Notebook: minibinder candidates against ribosomal protein bS6

The target is the small ribosomal subunit protein bS6 from an Opitutae bacterium.

Target sequence: MSKRNYKATMVLDPRGNEGGSDEFISQMSDVIRSVDGEVKKVENLGPQDFARKSSSNLSNGVYFQFDIEADPMLPSRLLEKLSLEKKLDRIVVERL
Starting binder design: MTEEELEEVFDELADELAELAPNERLSALGQLAASVSPRLLARFMLKLAEKLADDEDGEFAMMAKNADGRRVRAKKEGGEVEAVIN

Structure prediction before any mutation:
């Protein structure tokens, strides 16, 4: 079975990070494993304000990156599992 | 704005976002999501997905919330690109 490497970048609503970054990382790692992904690396990038001073303060989210080894169906399955996760604001999963 | 003008603006914006690193792309996507309906967000994310997954083996999935809290997902899988509003 062919394995691939993915990077999942997640943006968490700051209010949803009440339990702290370690709890979020543990929860997300469990979800990734539940769809047969192996978490190879996790980075907490903290708050990111890349956007210019536009109309919103939306860019206050906390950013995390997960390196994942998994079968090719991982991106779809992961987003389906996360579909009800209210604290997750945005995610992208892309092949490395 | 006409549909043609909107399509051109979204195409140019998607090209710009596709060149960014993933965290920068998500920041820019968040700004757009805050200002458009779920339907327009789905159109944009579909176009962005097409640009990010430009080969047959490309695999990509993303989700963002619009200002109303509606979730929009886009993905490429098996050569097909789609977007769904939840």
């Amino acid at each position: 079975m062919s394995k691939r490497n993915y990077k999942a970048t997640m943006v968490l609503d700051p209010r949803g990070n009440e339990g702290g970054s370690d709890e979020f990382i543990s929860q997300m790692s469990d979800v990734i494993r539940s769809v047969d992904g192996e978490v190879k690396k996790v980075e907490n990038l903290g708050p990111q304000d890349f956007a210019r001073k536009s109309s919103s303060n939306l860019s206050n989210g906390v950013y995390f990156q997960f390196d994942i080894e998994a079968d090719p169906m991982l991106p779809s399955r992961l987003l389906e599992k996360l579909s009800l996760e209210k604290k997750l604001d945005r995610i992208v999963v892309e092949r490395l | 704005m006409t549909e043609e003008e909107l399509e051109e603006v979204f195409d140019e914006l998607a090209d710009e976002l596709a060149e960014l690193a993933p965290n920068e792309r998500l920041s820019a996507l968040g700004q757009l999501a805050a200002s458009v309906s779920p339907r327009l967000l789905a159109r944009f994310m579909l176009k962005l997905a097409e640009k990010l997954a430009d080969d047959e083996d490309g695999e990509f999935a993303m989700m963002a919330k619009n200002a109303d809290g509606r979730r929009v997902r886009a993905k490429k899988e098996g050569g097909e690109v789609e977007a769904v509003i939840n």

Every structure and ranking here is computed rather than measured, so the predicted effects on binding may be wrong.

1. The first candidate carries Pro22→His/Gln31→Phe on helix 2 and Glu77→Gln on strand 2. It ranks lower than the running best, here the starting design, which stays in place. Pro22 rests against the target's Glu94; His22 keeps that contact and adds Lys7. Phe31 reaches the target's Phe50, where Gln31 only grazes Ala51 and Arg52. Glu77 hydrogen-bonds with the target's Ser76, whereas Gln77 merely touches Met73. That lost bond may matter, though three changes arrive together.

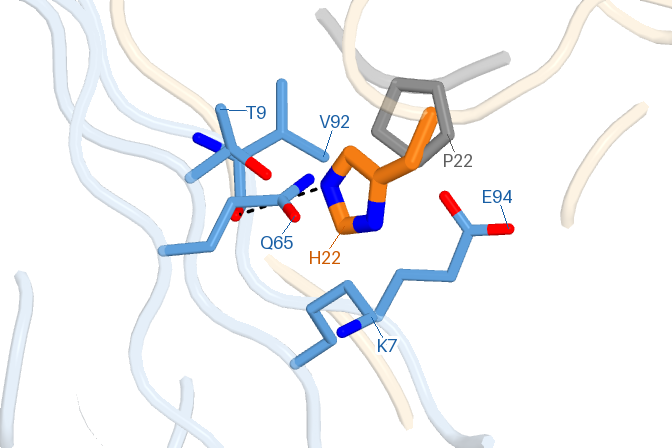
Close-up of Pro22→His, with the old side chain gray, the new one orange, and target residues including Lys7, Val92 and Glu94 blue. Dashes in these pictures mark polar contacts in a single prediction; only those that persist from model to model count as bonds in the text.

2. Next come Glu24→Gln on helix 2, Met63→His on strand 1 and Glu77→Gln on strand 2. This candidate ranks far lower, and the running best is unchanged. Met63 lies along the target's Leu88, Asp89 and Ile91; His63 touches only Ile91, though the backbone pairing there survives. Gln24 loses a marginal contact with Phe50, and the Glu77 bond to Ser76 goes again. Probably the more polar His63 suits this largely nonpolar patch less well than Met.

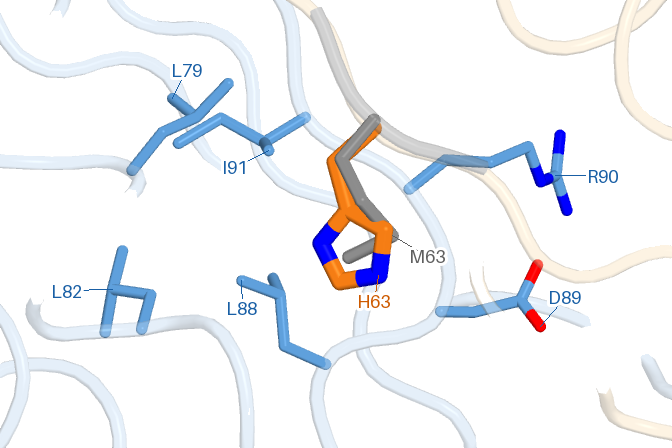
Close-up of Met63→His, with target residues including Leu79, Leu88 and Ile91.

3. Met63→Gly on strand 1 joins Glu77→Leu on strand 2. The pair ranks lower, so neither change is carried forward. Gly63 still pairs with the backbone of the target's Ile91, but it has no side chain to cover Leu88, Asp89 or Ile91. Leu77 exchanges the hydrogen bond with Ser76 for contact with Met73. The missing bulk at 63 is a likely cost, although the change at 77 could contribute.

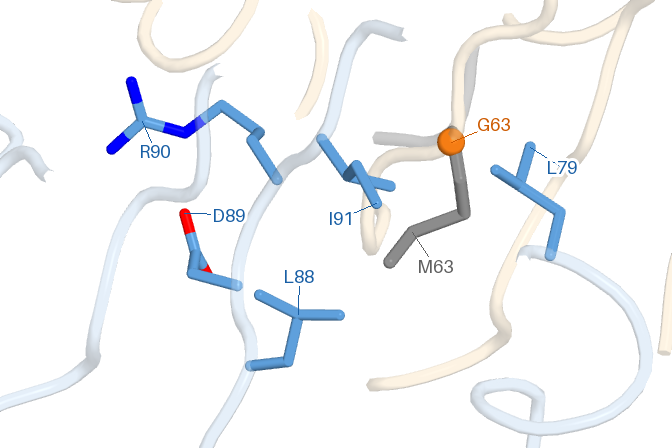
Close-up of Met63→Gly, with target residues including Leu79, Leu88 and Ile91.

4. Three changes are made here: Glu24→Tyr on helix 2 and Glu59→Ala/Ala64→Thr on strand 1. The result ranks lower than the running best. Tyr24 gains a firm contact with the target's Phe50, and Thr64 stays against Arg90, as Ala64 does. Glu59 sits by Pro72; Ala59 gives that up but pairs through its backbone with Arg95. Neighboring Glu56 forms salt bridges with Arg4 and Arg95, while Glu77 loses its bond to Ser76. With so many gains, the contacts don't explain the lower rank.

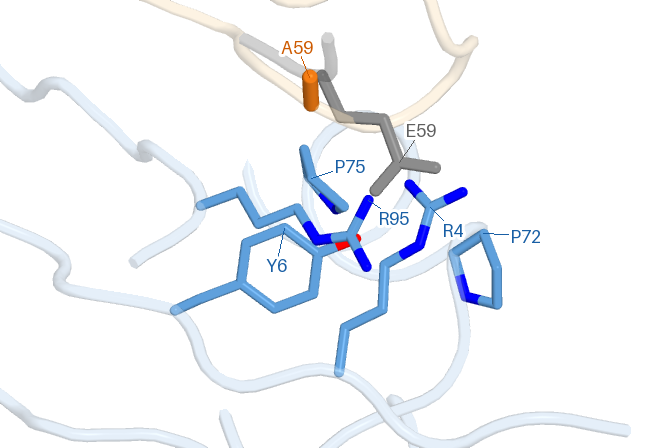
Close-up of Glu59→Ala, with target residues including Arg4, Pro72 and Arg95.

5. All three changes now fall on strand 1: Glu59→Ala/Met62→Thr/Ala64→Ile. Again the candidate ranks lower and is set aside. Ala59 swaps contact with the target's Pro72 for backbone pairing with Arg95. Thr62 remains against Val92 and adds a side-chain hydrogen bond to the backbone of Ile91, while Ile64 keeps Ala64's place by Arg90. One possible cost is that Thr62 offers less nonpolar surface to Val92 than Met62 does.

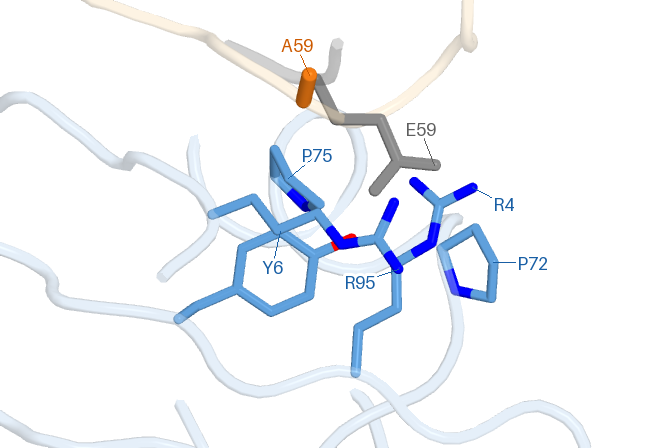
Close-up of Glu59→Ala in the second set containing it, with target residues including Tyr6, Pro75 and Arg95.

6. Helix 2 takes Arg25→Ala/Leu26→Phe, and strand 1 takes Phe60→Tyr. Together they rank lower. Arg25 forms a salt bridge with the target's Glu94, which Ala25 cannot replace. Phe26 still fills the space around Thr9, Val11, Ile91 and Val92, but the backbone hydrogen bond to Arg90 disappears. Tyr60 keeps Glu94 and loses Val92. The broken charge pair is a plausible contributor, not an isolated cause.

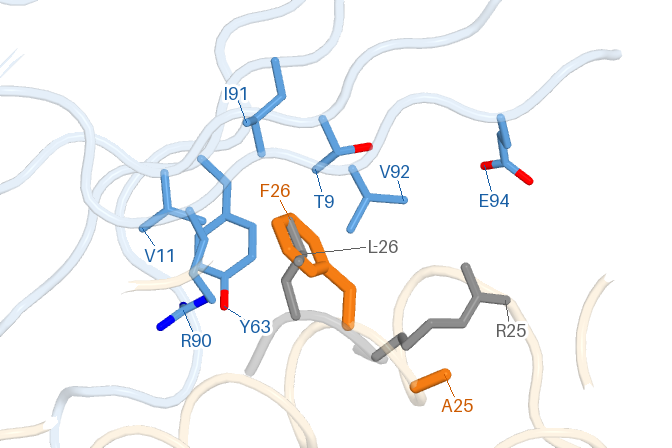
Close-up of Leu26→Phe and Arg25→Ala, with target residues including Val11, Arg90 and Glu94.

7. Two helix 2 changes, Ala28→Gly/Ala33→Lys, make up this candidate. It ranks higher and becomes the new running best. Neither original alanine has a lasting contact with the target, and Gly28 has none either. Lys33, however, forms a salt bridge with the target's Asp89, while also lying against Arg90, whose charge matches its own. The new attraction to Asp89 probably outweighs that repulsion, but Gly28's share remains untested.

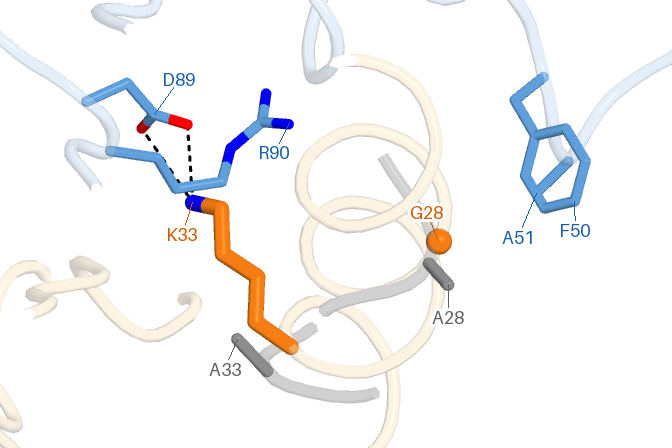
Close-up of Ala33→Lys and Ala28→Gly, with target residues including Asp89 and Arg90.

8. Asn23→Tyr/Leu26→Glu, both on helix 2, are tried on the updated design. The candidate ranks far lower. In the running best, Asn23 touches the target's Leu45 and Tyr63 and hydrogen-bonds with Gln48, while Leu26 sits among Thr9, Val11, Ile91 and Val92. The model gives no dependable placement for the changed binder, so its new contacts can't be read. A charged Glu26 in such nonpolar surroundings is a likely problem.

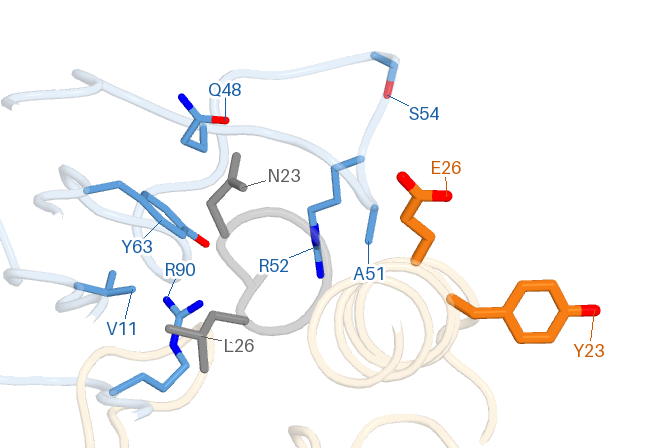
Close-up of Leu26→Glu and Asn23→Tyr laid onto the earlier design's pose, with target residues including Val11, Gln48 and Tyr63.

9. Ser27→Val on helix 2 accompanies Met62→Val/Met63→Lys on strand 1. This set ranks far lower, leaving the running best as it is. Val27 touches the target's Gln48, Asp49, Phe50 and Tyr63, but the backbone hydrogen bond to Tyr63 is lost. Val62 still meets Val92. Lys63 keeps its pairing with Ile91 and trades Leu88 for Leu79. Placing a charge beside these nonpolar residues probably hurts.

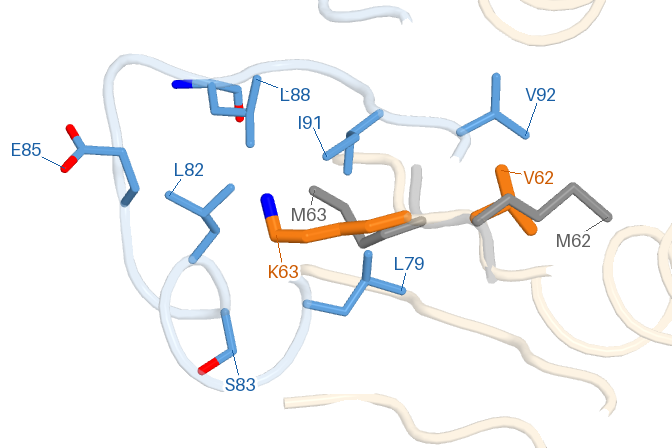
Close-up of Met63→Lys and Met62→Val, with target residues including Leu79, Leu88 and Val92.

10. Asn23→Gln on helix 2 is combined with Arg71→Lys on strand 2. The candidate ranks lower. Gln23 still touches the target's Leu45 and Tyr63, but hydrogen-bonds with Gln65 instead of Gln48. Lys71 keeps Arg71's side-chain bonds to the backbone of Ser83 and Glu85 and even adds Leu82. Both changes are conservative, and the contacts offer no clear reason for the drop.

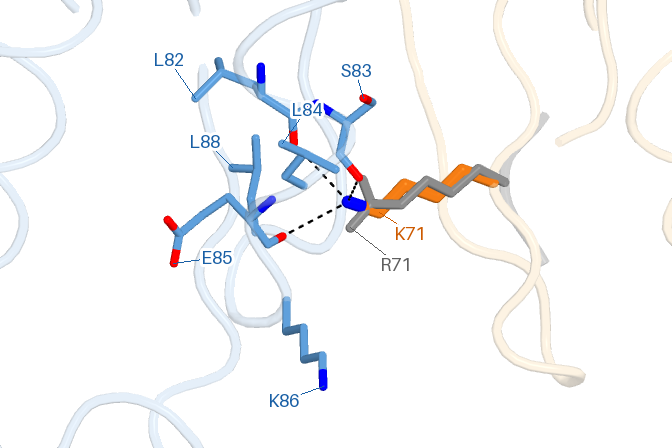
Close-up of Arg71→Lys, with target residues including Leu82, Ser83 and Glu85.

11. Asn23→Arg on helix 2, Ala64→Leu on strand 1 and Arg71→His on strand 2 come as a set. It ranks lower than the running best. Arg23 holds on to the target's Leu45 but loses Tyr63 and the bond with Gln48. Leu64 remains by Arg90. His71 only brushes Ser83, losing Arg71's bonds to the backbone of Ser83 and Glu85, perhaps because it is shorter. Elsewhere, Arg25 loses its salt bridge with Glu94.

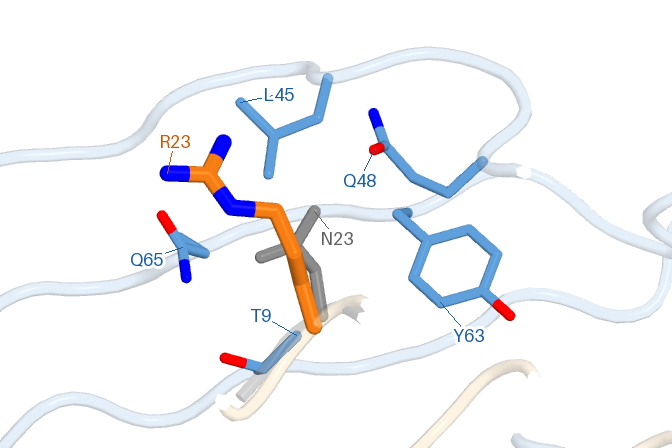
Close-up of Asn23→Arg, with target residues including Leu45, Gln48 and Tyr63.

12. Here Gln31→Lys on helix 2 meets Asp57→Met in a loop. The pair ranks far lower. Before the changes, Gln31 lightly touches the target's Ala51, and Asp57 lies near Arg95. No reliable pose emerges for the new binder, so the contacts can't be compared. Met57 removes a negative charge near basic Arg95, which may be part of the cost.

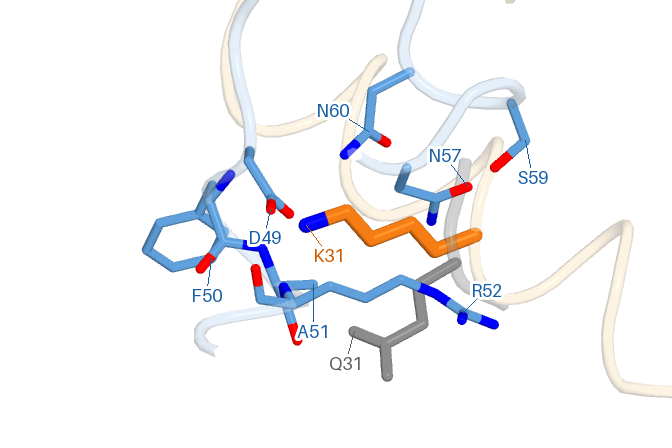
Close-up of Gln31→Lys laid onto the earlier design's pose, with target residues including Phe50, Ala51 and Arg52.

13. Leu26→Met on helix 2 and Glu59→Leu on strand 1 form the next candidate, which ranks far lower. Met26 keeps all of Leu26's contacts, including the backbone bond to the target's Arg90, and adds Tyr63. Glu59, by contrast, has a salt bridge with Arg4, a hydrogen bond with Tyr6 and backbone pairing with Arg95. Leu59 loses all three and touches Met73 and Pro75 instead. Losing an acid beside basic residues looks like the likelier cost.

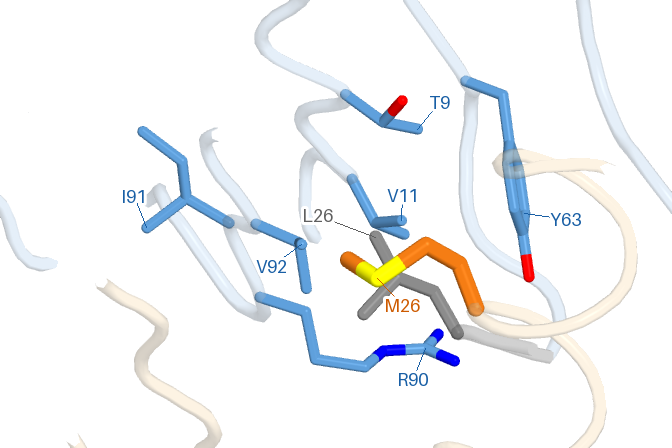
Close-up of Leu26→Met, with target residues including Val11, Tyr63 and Ile91.

14. Ser27→Ala on helix 2 is paired with Arg39→Glu on helix 3. The candidate ranks about level with the running best, which is retained. Ala27 preserves the hydrogen bond to the target's Tyr63, as expected for a bond made by the binder's backbone rather than by the serine side chain. Residue 39 has no lasting target contact before or after.

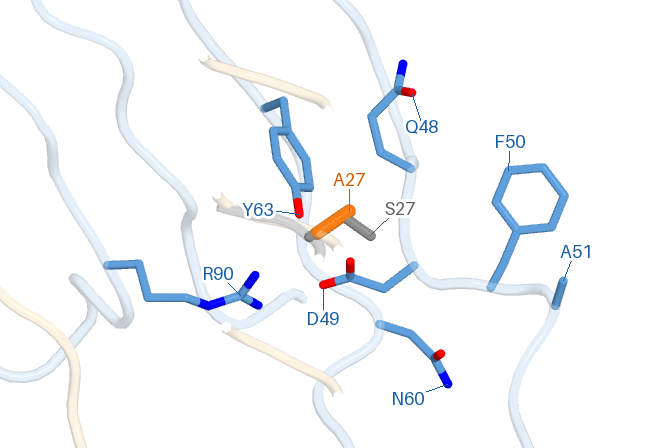
Close-up of Ser27→Ala, with target residues including Phe50, Tyr63 and Arg90.

15. Helix 2 receives Ser27→Trp/Gln31→Trp/Lys33→Asp. These changes rank far lower. Trp27 touches the target's Phe50 and Ala51 and bonds to the backbone of Asp49; Trp31 meets Arg52. Asp33 gives up the salt bridge with Asp89 for one with Arg90. Meanwhile Leu26 loses both its contact with Ile91 and its backbone bond to Arg90. The two bulky tryptophans may disturb that neighboring anchor.

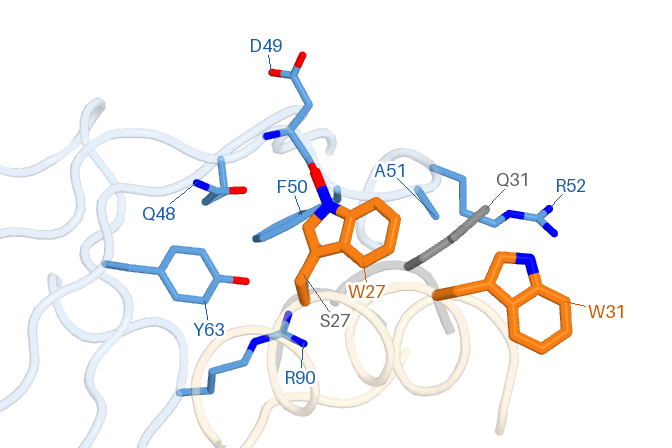
Close-up of Ser27→Trp and Gln31→Trp, with target residues including Asp49, Phe50 and Arg52.

16. Gly30→Asn on helix 2 and Glu77→Leu on strand 2 are the changes in this candidate. It ranks far lower. Gly30 only skims the target's Arg90, while Glu77 hydrogen-bonds with Ser76. The changed binder has no trustworthy pose, but Leu77 cannot make a side-chain hydrogen bond, a probable loss. Asn30's effect is unresolved.

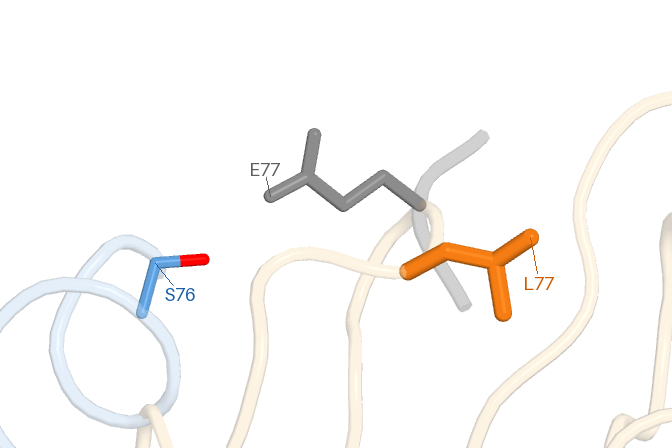
Close-up of Glu77→Leu laid onto the earlier design's pose, with the target's Ser76.

17. Strand 1 now carries Phe60→Glu/Met63→Asp. The candidate ranks far lower, and the running best holds. Phe60 lies against the target's Glu94, and Met63 covers Leu88 and Ile91 while pairing with the backbone of Ile91. The new pose is too uncertain to read. Two added negative charges, one facing Glu94 and one facing nonpolar residues, are a likely reason.

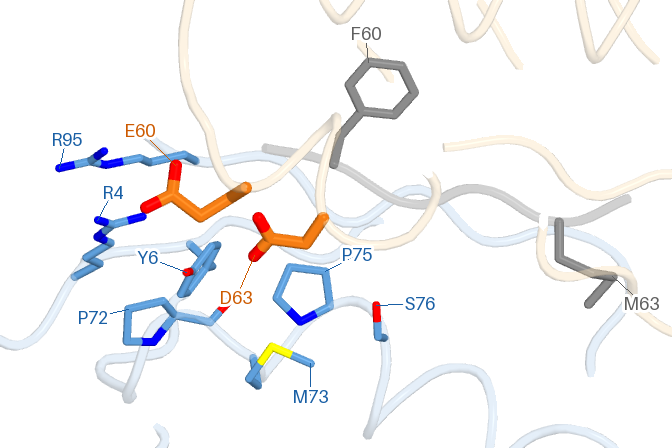
Close-up of Met63→Asp and Phe60→Glu laid onto the earlier design's pose, with target residues including Arg4, Pro75 and Arg95.

18. Ser27→Ala on helix 2, Asp57→Glu in a loop and Ala64→Val on strand 1 arrive together. This candidate ranks higher and replaces the running best. Ala27 keeps the backbone bond to the target's Tyr63, Glu57 gains a backbone bond to Arg4, and Val64 stays against Arg90. Arg71 also reaches the backbone of Leu82. Against this, Glu59 loses Arg4 and Tyr6. The contacts are mixed and don't single out a cause.

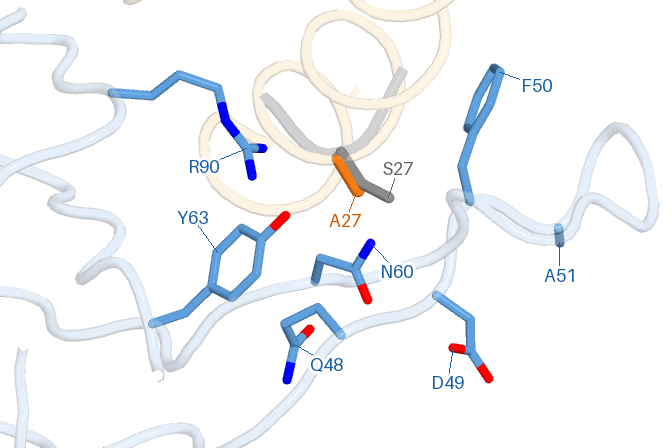
Close-up of Ser27→Ala in the set with changes at 57 and 64, with target residues including Gln48, Tyr63 and Arg90.

19. Gln31→Glu on helix 2 joins Lys65→Arg on strand 1. The candidate ranks lower and is not carried forward. Glu31 forms a salt bridge with the target's Lys53. Arg65 keeps Asp89 and bonds to the backbone of Ser83, Glu85 and Leu88, but loses Lys65's bond to the backbone of Lys86. Arg71 loses its bonds to Leu82 and Glu85. Crowding between the larger Arg65 and Arg71 may offset the gains.

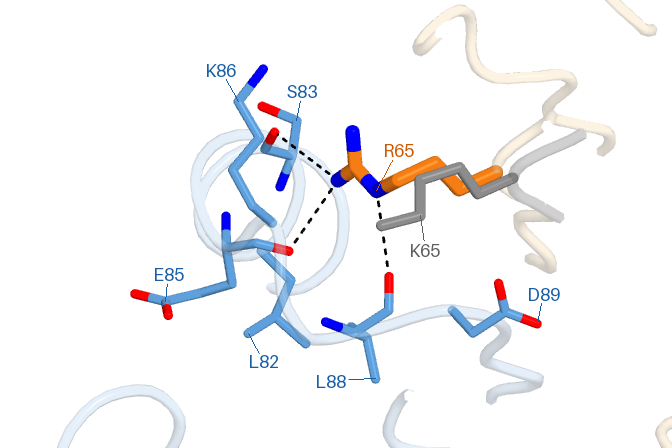
Close-up of Lys65→Arg, with target residues including Ser83, Lys86 and Asp89.

The overall best is candidate 18, which carries Ser27→Ala/Ala28→Gly/Ala33→Lys/Asp57→Glu/Ala64→Val relative to the start and ranks far higher than it.

Final binder design: MTEEELEEVFDELADELAELAPNERLAGLGQLKASVSPRLLARFMLKLAEKLADDEEGEFAMMVKNADGRRVRAKKEGGEVEAVIN

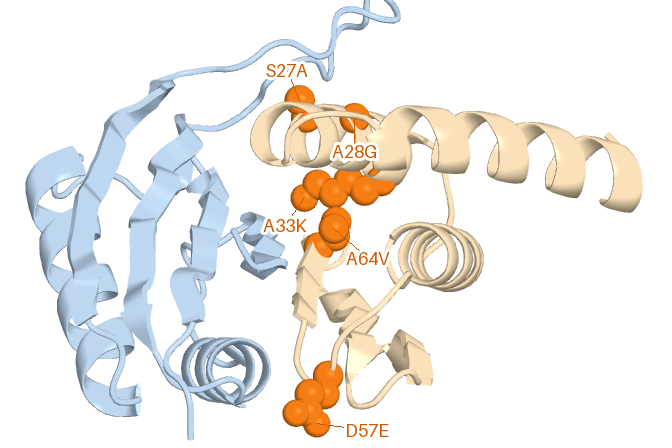
The whole final complex, with the target pale blue, the binder pale orange, and side chains that differ from the start shown as orange spheres.

What this target wants from a binder

The predictions favor a nonpolar core flanked by matched charges. On the binder's helix 2, Leu26 fills the space around the target's Thr9, Val11, Ile91 and Val92; Glu, Phe and Met there all appear in lower-ranking candidates. On strand 1, Met63 covers Leu88 and Ile91, and Gly, His, Lys and Asp all fare worse in company. Phe60 and Met62 also look best kept.

Around that core, Arg25 suits Glu94, Lys33 suits Asp89, and acids at 56, 57 and 59 suit the region of Arg4 and Arg95. Asn23, Lys65, Arg71 and Glu77 supply polar contacts, and no replacement tried at these four improves the ranking. Position 27 seems to need a small residue: Ala is tolerated, while Val and Trp appear in far weaker candidates. Val64 belongs to the best set, though Thr, Ile and Leu do not help theirs.

The predictions advise against charge in the nonpolar core, bulk at 27, and loss of the acid at 59. Since every candidate combines changes, these remain leanings for each position, not isolated effects.